A phenylalanine on a loop of a glutathione transferase from Pseudomonadota marked the site where two helices of a 63-residue minibinder met their target. Enzymes of this family typically attach glutathione to reactive compounds. Every structure and outcome described here was computed, and none came from an assay.

Target sequence: MTVRVVSATRNGRTRMPALEIIGVPQSNYVWVVRMVCEEKGVPYAHTPERPHTAEVDAIHPFGKIPVMRHGEVTLCESKAIATYIDRVFDGPKVIPDDPKLAAQVEQWVSLGNVEFDKVMIRQYVVGYAFPKDGKPDMAAIGEAAAKMKPQIAVLDRAVAGTGHLAGDSFTLADINILPMLFYVNRFEEGKAMLAGAKNLSAYMERHFARPSFQKSKPPPPKT

Starting binder: PKEDLDKDDIFLLSAYVPYKVNNDPSLDIAEARRKFREEMGERTGLTPAQIENLFDFWRRRLA

Predicted starting complex, target first:
Amino acid sequence: MTVRVVSATRNGRTRMPALEIIGVPQSNYVWVVRMVCEEKGVPYAHTPERPHTAEVDAIHPFGKIPVMRHGEVTLCESKAIATYIDRVFDGPKVIPDDPKLAAQVEQWVSLGNVEFDKVMIRQYVVGYAFPKDGKPDMAAIGEAAAKMKPQIAVLDRAVAGTGHLAGDSFTLADINILPMLFYVNRFEEGKAMLAGAKNLSAYMERHFARPSFQKSKPPPPKT
Amino acid sequence: PKEDLDKDDIFLLSAYVPYKVNNDPSLDIAEARRKFREEMGERTGLTPAQIENLFDFWRRRLA
Repeated sequence: MTVRVVSATRNGRTRMPALEIIGVPQSNYVWVVRMVCEEKGVPYAHTPERPHTAEVDAIHPFGKIPVMRHGEVTLCESKAIATYIDRVFDGPKVIPDDPKLAAQVEQWVSLGNVEFDKVMIRQYVVGYAFPKDGKPDMAAIGEAAAKMKPQIAVLDRAVAGTGHLAGDSFTLADINILPMLFYVNRFEEGKAMLAGAKNLSAYMERHFARPSFQKSKPPPPKT
Repeated sequence: PKEDLDKDDIFLLSAYVPYKVNNDPSLDIAEARRKFREEMGERTGLTPAQIENLFDFWRRRLA
């Protein structure tokens, strides 16, 4: 299926199909897709929706978020969605055209989604969210923190040269890891380890300040 | 009903109500929390206190 974006004007009666990103903004992968849109200057509609609802299930075979709708095109998987947005919409590329750099970006995204997310989000951050008898399960959190230590060391070394994971520019590799680092940094063990990782600390300070990161960040709760 | 909810799914399900509160000032917050707490309890077997801890996590930790 080939998607064609029809340009439109505000004063004309012709409209482009809206790009719709579906999923609660607190998901690190929903955040990734929104940050890609912000980096590229792509307007989008954001529909905050829970996983495993009828709308999400219609697009994702396992009910996960984010999912995307753009005209007749629907996609699941944040990497696929990011790739689609990068190829279809104008703006700064988040996946370089150079095949070697594109492969390095894909490598880091795959490591993020398979290895880093599993420990950093699904074990560490989620470990704080499901307390036992009103207190965090400190044994489980301690195990996750021990597994996180070599992961942080890998990331610290990887950004030491250029301040980016892939080459010398800001790419989807960086976009994919930054929400995970943000969440890890909210808790005592992760914050201490990240503070001790000299290059990764500077990396976070630099890139958390990006307008795209700040504009796509989940809104703080009001109550 | 879905029977394959893991903790990550439950975690993200619980984020919805705090987000709705932030973005819809006309929402009856107490009713939305109550209805969603009932749904979560039925789907997950979590106690009301455990579900409230998830809501509080999103409100307190992401501020």

Each step edited the running best, initially the starting binder, and was judged against it.

The first step, A63I, enlarged the binder's terminal alanine, which rested on target P221. The prediction was that, should this edit be made, recognition of the target would deteriorate sharply. The variant could not be placed reliably on the target, perhaps because a branched side chain needed more room than the chain end offered.

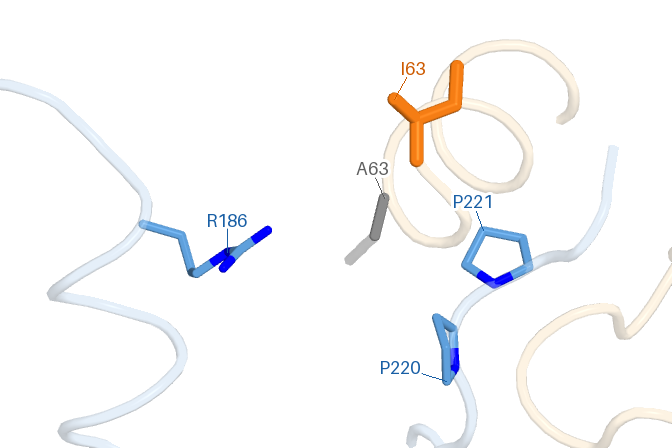
A63I laid onto the earlier pose near target R186, P220 and P221, with the old side chain gray, the new one orange and target residues blue. Only one of the repeated predictions is pictured each time, with dashes for its possible hydrogen bonds; a bond that most other predictions lack is treated as absent in the text.

A15L/N22S changed two residues of binder helix 1. A15 lay against target Q26, while N22 touched P221 and hydrogen-bonded to the target backbone at P220 and K222. The pair was predicted to be very unfavorable for binding. No dependable pose emerged. Crowding by leucine or the shorter reach of serine could have been responsible.

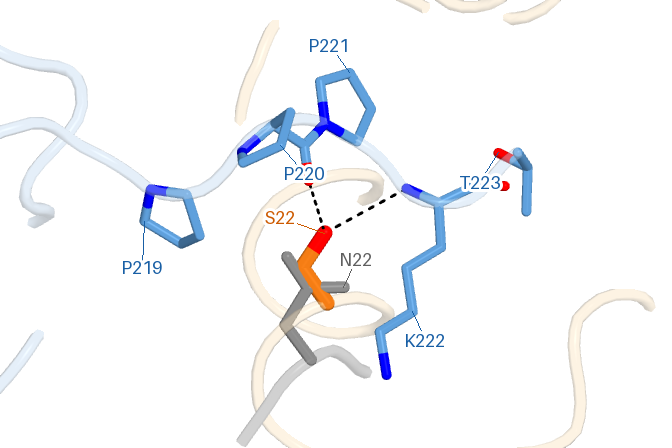
N22S beside the target segment from P219 to T223.

F57V removed a ring in binder helix 3 that sat among target Y128, A129 and F187. Given this edit, the model expected greatly diminished binding. It found no convincing arrangement of the complex, and valine was probably too short to span that hydrophobic patch.

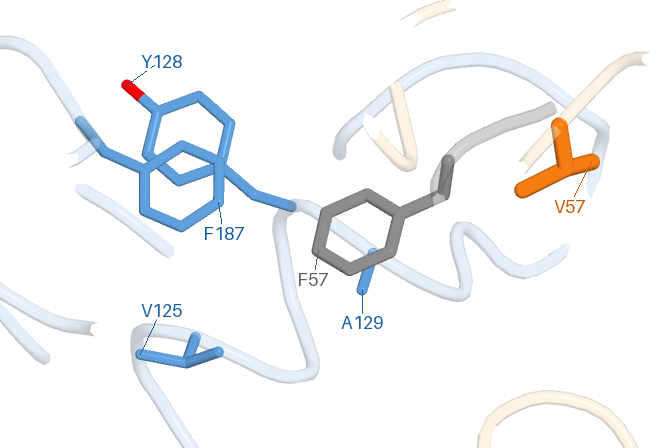
F57V with target V125, Y128, A129 and F187.

L12A trimmed a helix 1 leucine that touched target S27, P51 and I65. The computed verdict was reduced binding. The binder's placement became uncertain, plausibly because a methyl group left empty the space that leucine had filled.

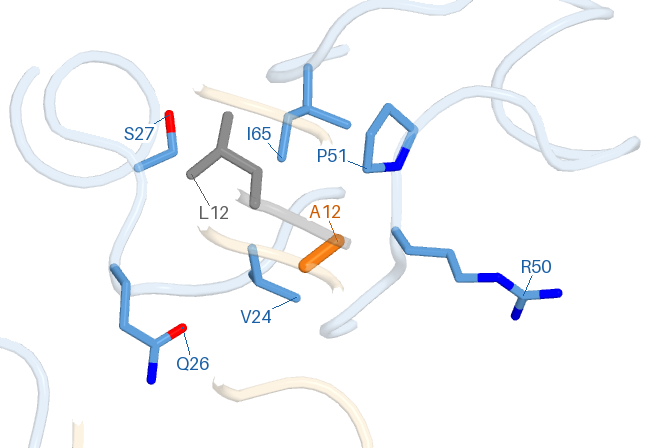
L12A among target residues including S27, P51 and I65.

A15S/N22Y replaced the binder's alanine beside target Q26 and its asparagine at target P220 to K222. Probably, by the model's account, the pair left the binder holding the target just as tightly, and it was not kept. S15 made a hydrogen bond to target Q26, whereas Y22 only grazed target P219. A gain may have offset a loss, or the asparagine's bonds may have mattered little.

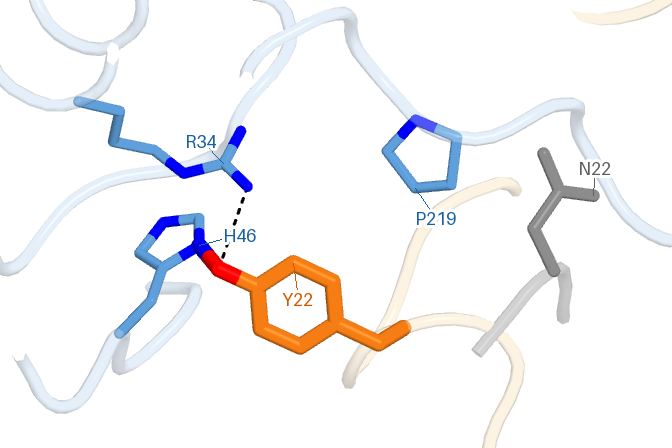
N22Y near target R34, H46 and P219, with the old binder laid onto the new pose.

F57L put leucine in place of the ring that met target Y128, A129 and F187. In the prediction, the variant seemed to bind far less strongly than the running best. It had no trustworthy pose. Together with valine, it suggested that hydrophobicity was insufficient here without the broad, flat face of phenylalanine.

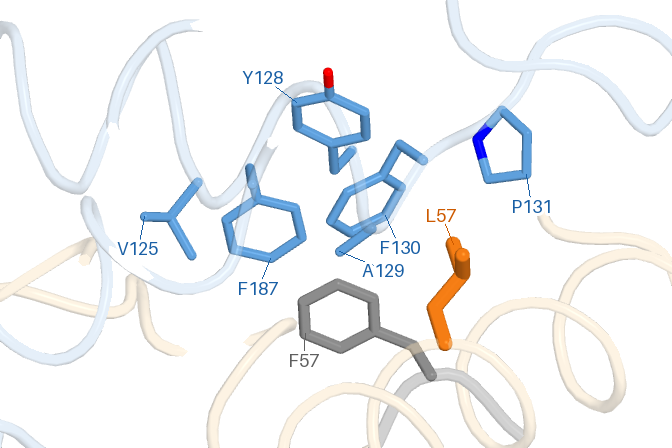
F57L laid onto the earlier pose, near target residues including Y128, A129 and F187.

L62E introduced a charge where a helix 3 leucine leaned on target Y183. With this edit, recognition of the target was expected to deteriorate. The glutamate's contacts could not be established, but the cost of drawing a carboxylate out of water onto a largely nonpolar surface offered a likely reason.

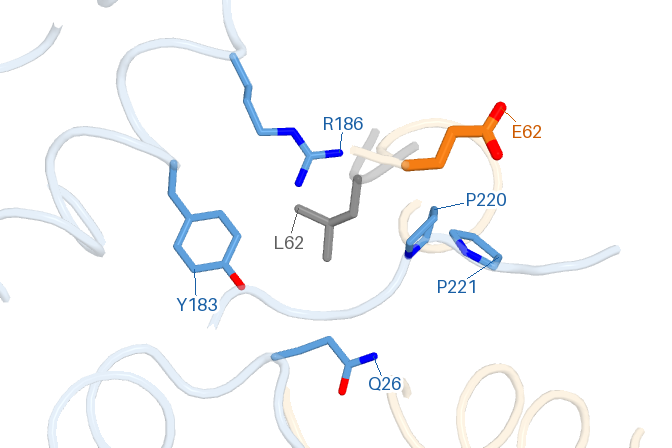
L62E with target Q26, Y183, R186, P220 and P221.

A15W exchanged the binder's methyl group beside target Q26 for an indole ring. The edit was modelled as unfavorable for binding. No clear docking resulted, which suggested that helix 1 ran too close to the target to accommodate so much bulk.

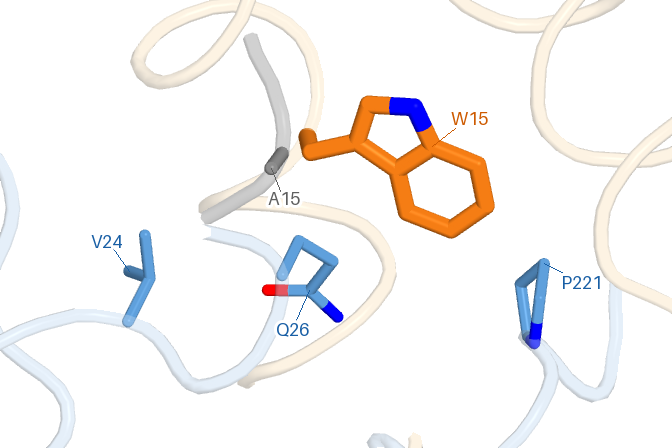
A15W near target V24, Q26 and P221.

R60K/R61L altered neighboring arginines in helix 3. R60 had no consistent partner, while R61 touched target F187 and made a backbone hydrogen bond to target R186. Given these edits, the model expected greatly improved binding, and the variant became the running best.

L61 kept the backbone bond and nestled against target Y183, R186 and F187, while K60 merely brushed R186. Elsewhere, binder F11 gained target V125, L62 shifted from target Y183 to P218, and N53 lost target P131. Leucine plausibly suited the aromatic patch and removed a positive charge near R186, although neither edit was tested alone.

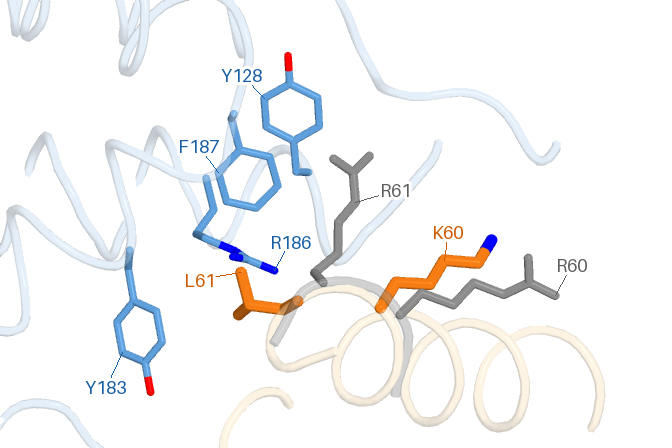
R60K/R61L with target Y128, Y183, R186 and F187.

P18F replaced a helix 1 proline that had no lasting contact with the target. The predicted verdict was improved binding, and the edit was carried forward. F18 itself only skimmed target Q26. Binder Y16, N53 and F57 gained contacts with target E49, P131 and V125, respectively, while L5, D8 and D9 lost contacts with target H52, R122 and K64. Removing proline may have regularized the helix, or the ring may have supported the binder's own packing.

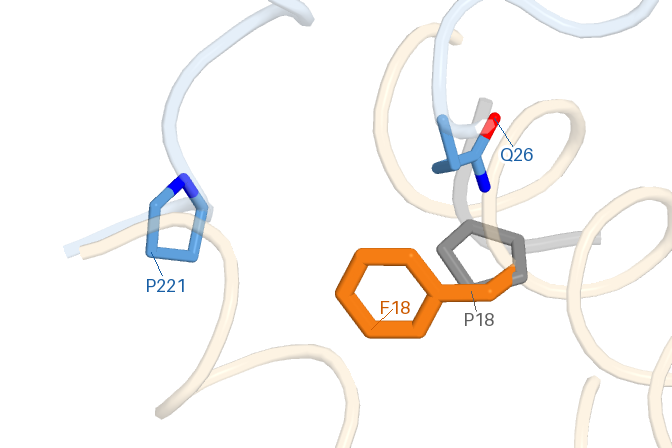
P18F near target Q26 and P221.

I10L exchanged isomers at a helix 1 position lying on the target's loop phenylalanine, F130. The calculation indicated that this probably left the binder gripping more tightly, so the edit joined the running best. L10 still lay on F130, while binder E3 and D9 gained salt bridges to target R50 and K64, and binder I29 reached target T223. Leucine favors helices more than isoleucine does and may have steadied this end of the binder.

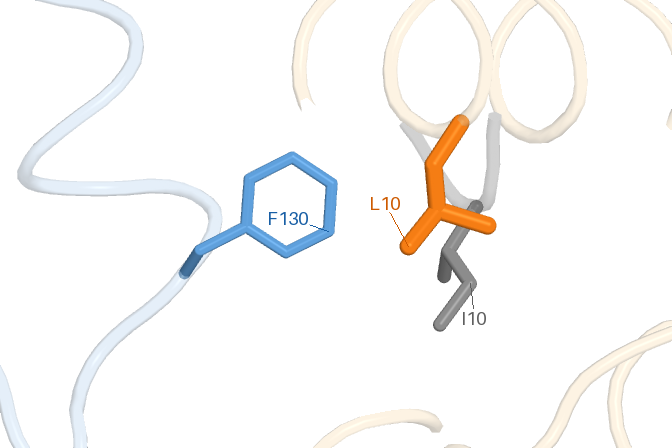
I10L beside target F130.

L27D changed a binder loop residue whose backbone hydrogen-bonded to target K222. The modelled variant seemed to bind about as strongly as the running best, which stayed in place. D27 made the same bond, consistent with an interaction that did not depend on the side chain.

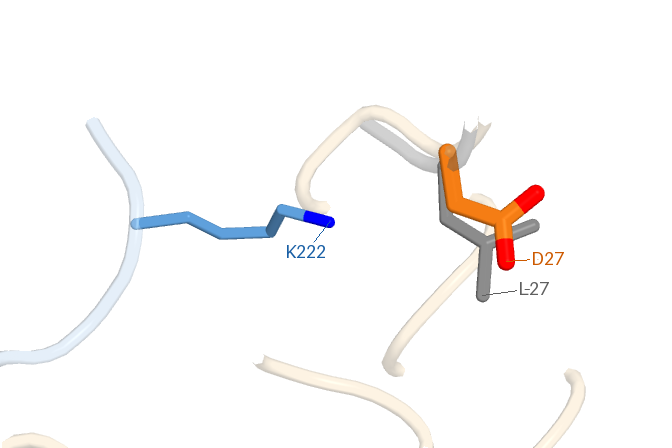
L27D beside target K222.

D8N neutralized a helix 1 aspartate that by then formed a salt bridge with target R122. Should this edit be made, the model indicated, recognition would continue essentially unaltered. N8 still lay against R122, so the charge pair apparently added little, as is common where water competes for both partners. The aspartate was retained.

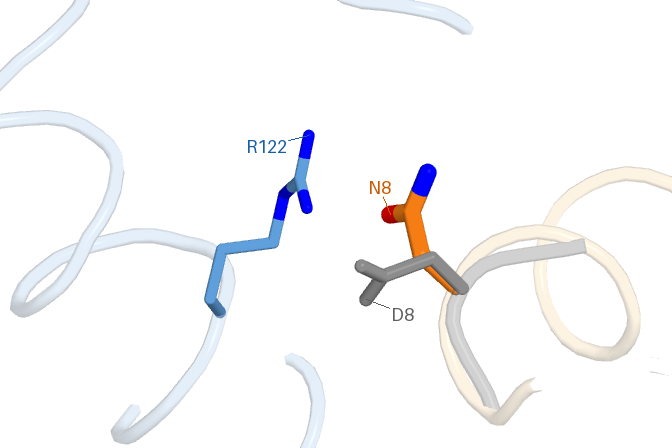
D8N beside target R122.

A15L/F57H changed the binder's alanine at target V24 and Q26 together with its phenylalanine at target V125, Y128, A129 and F187. The combination was computed to be highly unfavorable for binding. Both new residues kept those neighbors, but position 15 lost its backbone hydrogen bond to Q26, and binder L61 lost contact with target R186. New contacts from binder Y19 and A32 did not compensate. Crowding by leucine, the polarity of histidine, or both could have explained the result.

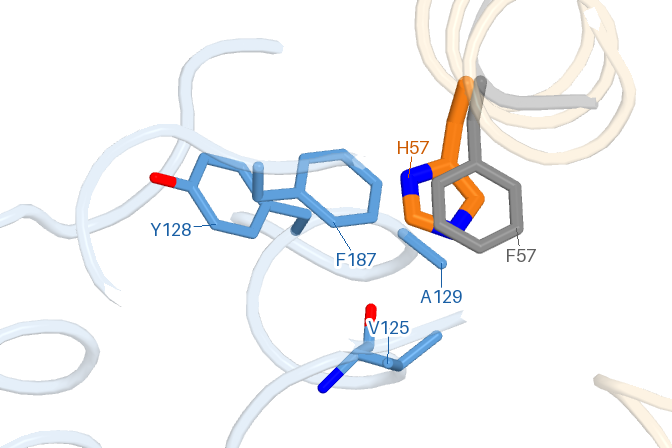
F57H with target V125, Y128, A129 and F187.

F18V shortened the binder's ring that lightly touched target Q26. Given this edit, the model expected much diminished binding. V18 had no regular partner. Despite gains at binder F11 and R59, E3 lost its salt bridge to target R50, and N22 and N23 lost interactions with target P220 and P219. The earlier benefit of phenylalanine therefore probably involved more than removing proline, perhaps its bulk or its better fit to a helix than valine.

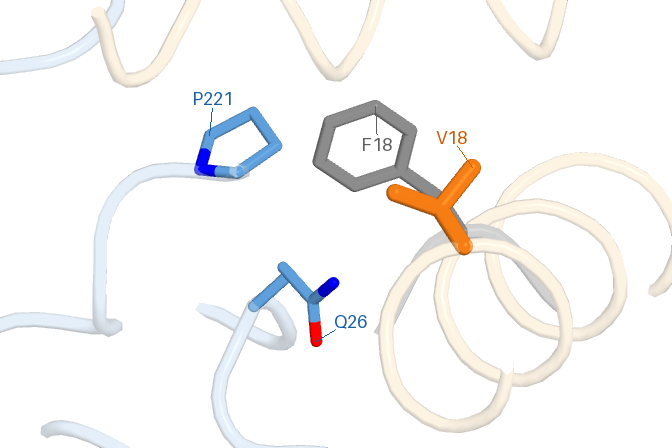
F18V near target Q26 and P221.

R43T replaced a helix 2 arginine that stood near the like charge of target R50. The model's verdict was essentially unchanged binding, and the edit was set aside. T43 made no persistent contact. Any repulsion had presumably been mild, since flexible arginines can turn toward water.

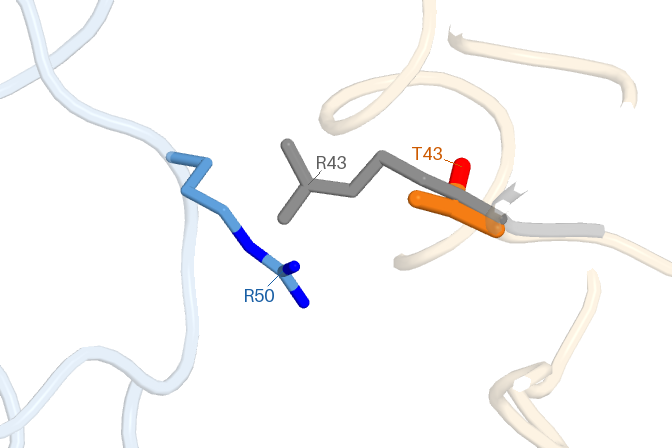
R43T near target R50.

L62F enlarged the helix 3 leucine, which now touched target Q26 and P218. Probably, as modelled, the edit left the binder attached just as tightly, and it was not adopted. F62 kept both partners and added target W31, F182, Y183 and K217. Binder Y19 also gained target V24, while K60 lost target F187. The contacts did not explain why wider packing brought no benefit.

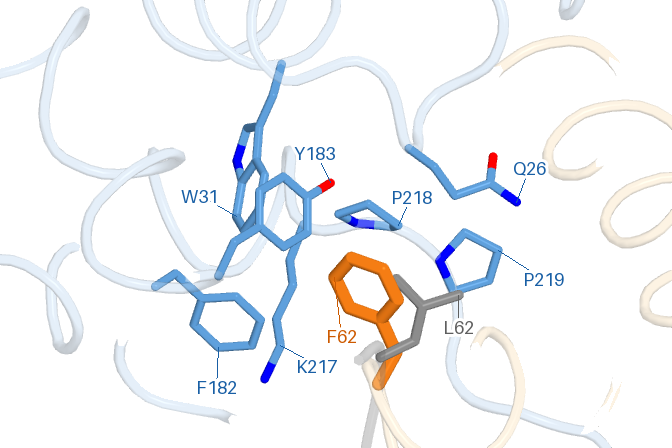
L62F among target residues including Q26, W31, F182, Y183 and P218.

The best design overall carried I10L/P18F/R60K/R61L. It was predicted to bind far better than the starting binder, and its interface was modelled with confidence.

Final binder: PKEDLDKDDLFLLSAYVFYKVNNDPSLDIAEARRKFREEMGERTGLTPAQIENLFDFWRKLLA

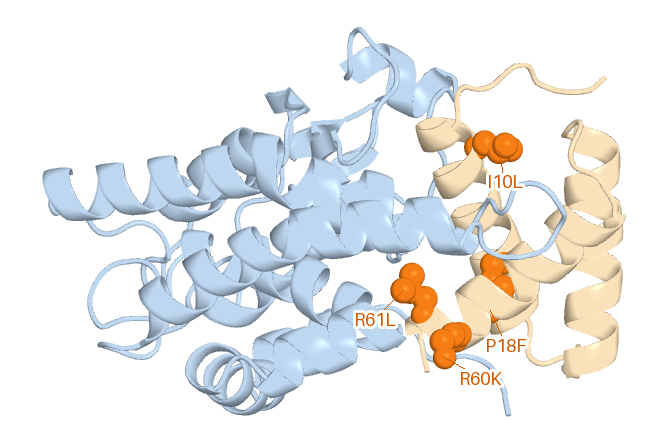
The whole final complex, with the target pale blue, the binder pale orange and side chains that differ from the start shown as orange spheres.

For this target, the predictions favored well-fitted hydrophobic side chains on binder helices 1 and 3. On helix 1, that meant leucine at 10 against target F130, leucine at 12 against target P51 and I65, a small residue at 15 beside target Q26, and phenylalanine at 18, probably for structural support. On helix 3, it meant phenylalanine at 57 against target Y128, A129 and F187, leucine at 61 by target Y183 and F187 (tested only with lysine at 60), and leucine or phenylalanine at 62.

The charge edits at binder positions 8, 27 and 43 made little predicted difference. The choices to avoid were alanine at 12, bulk at 15, proline or valine at 18, a smaller aliphatic residue at 57, glutamate at 62 and isoleucine at 63.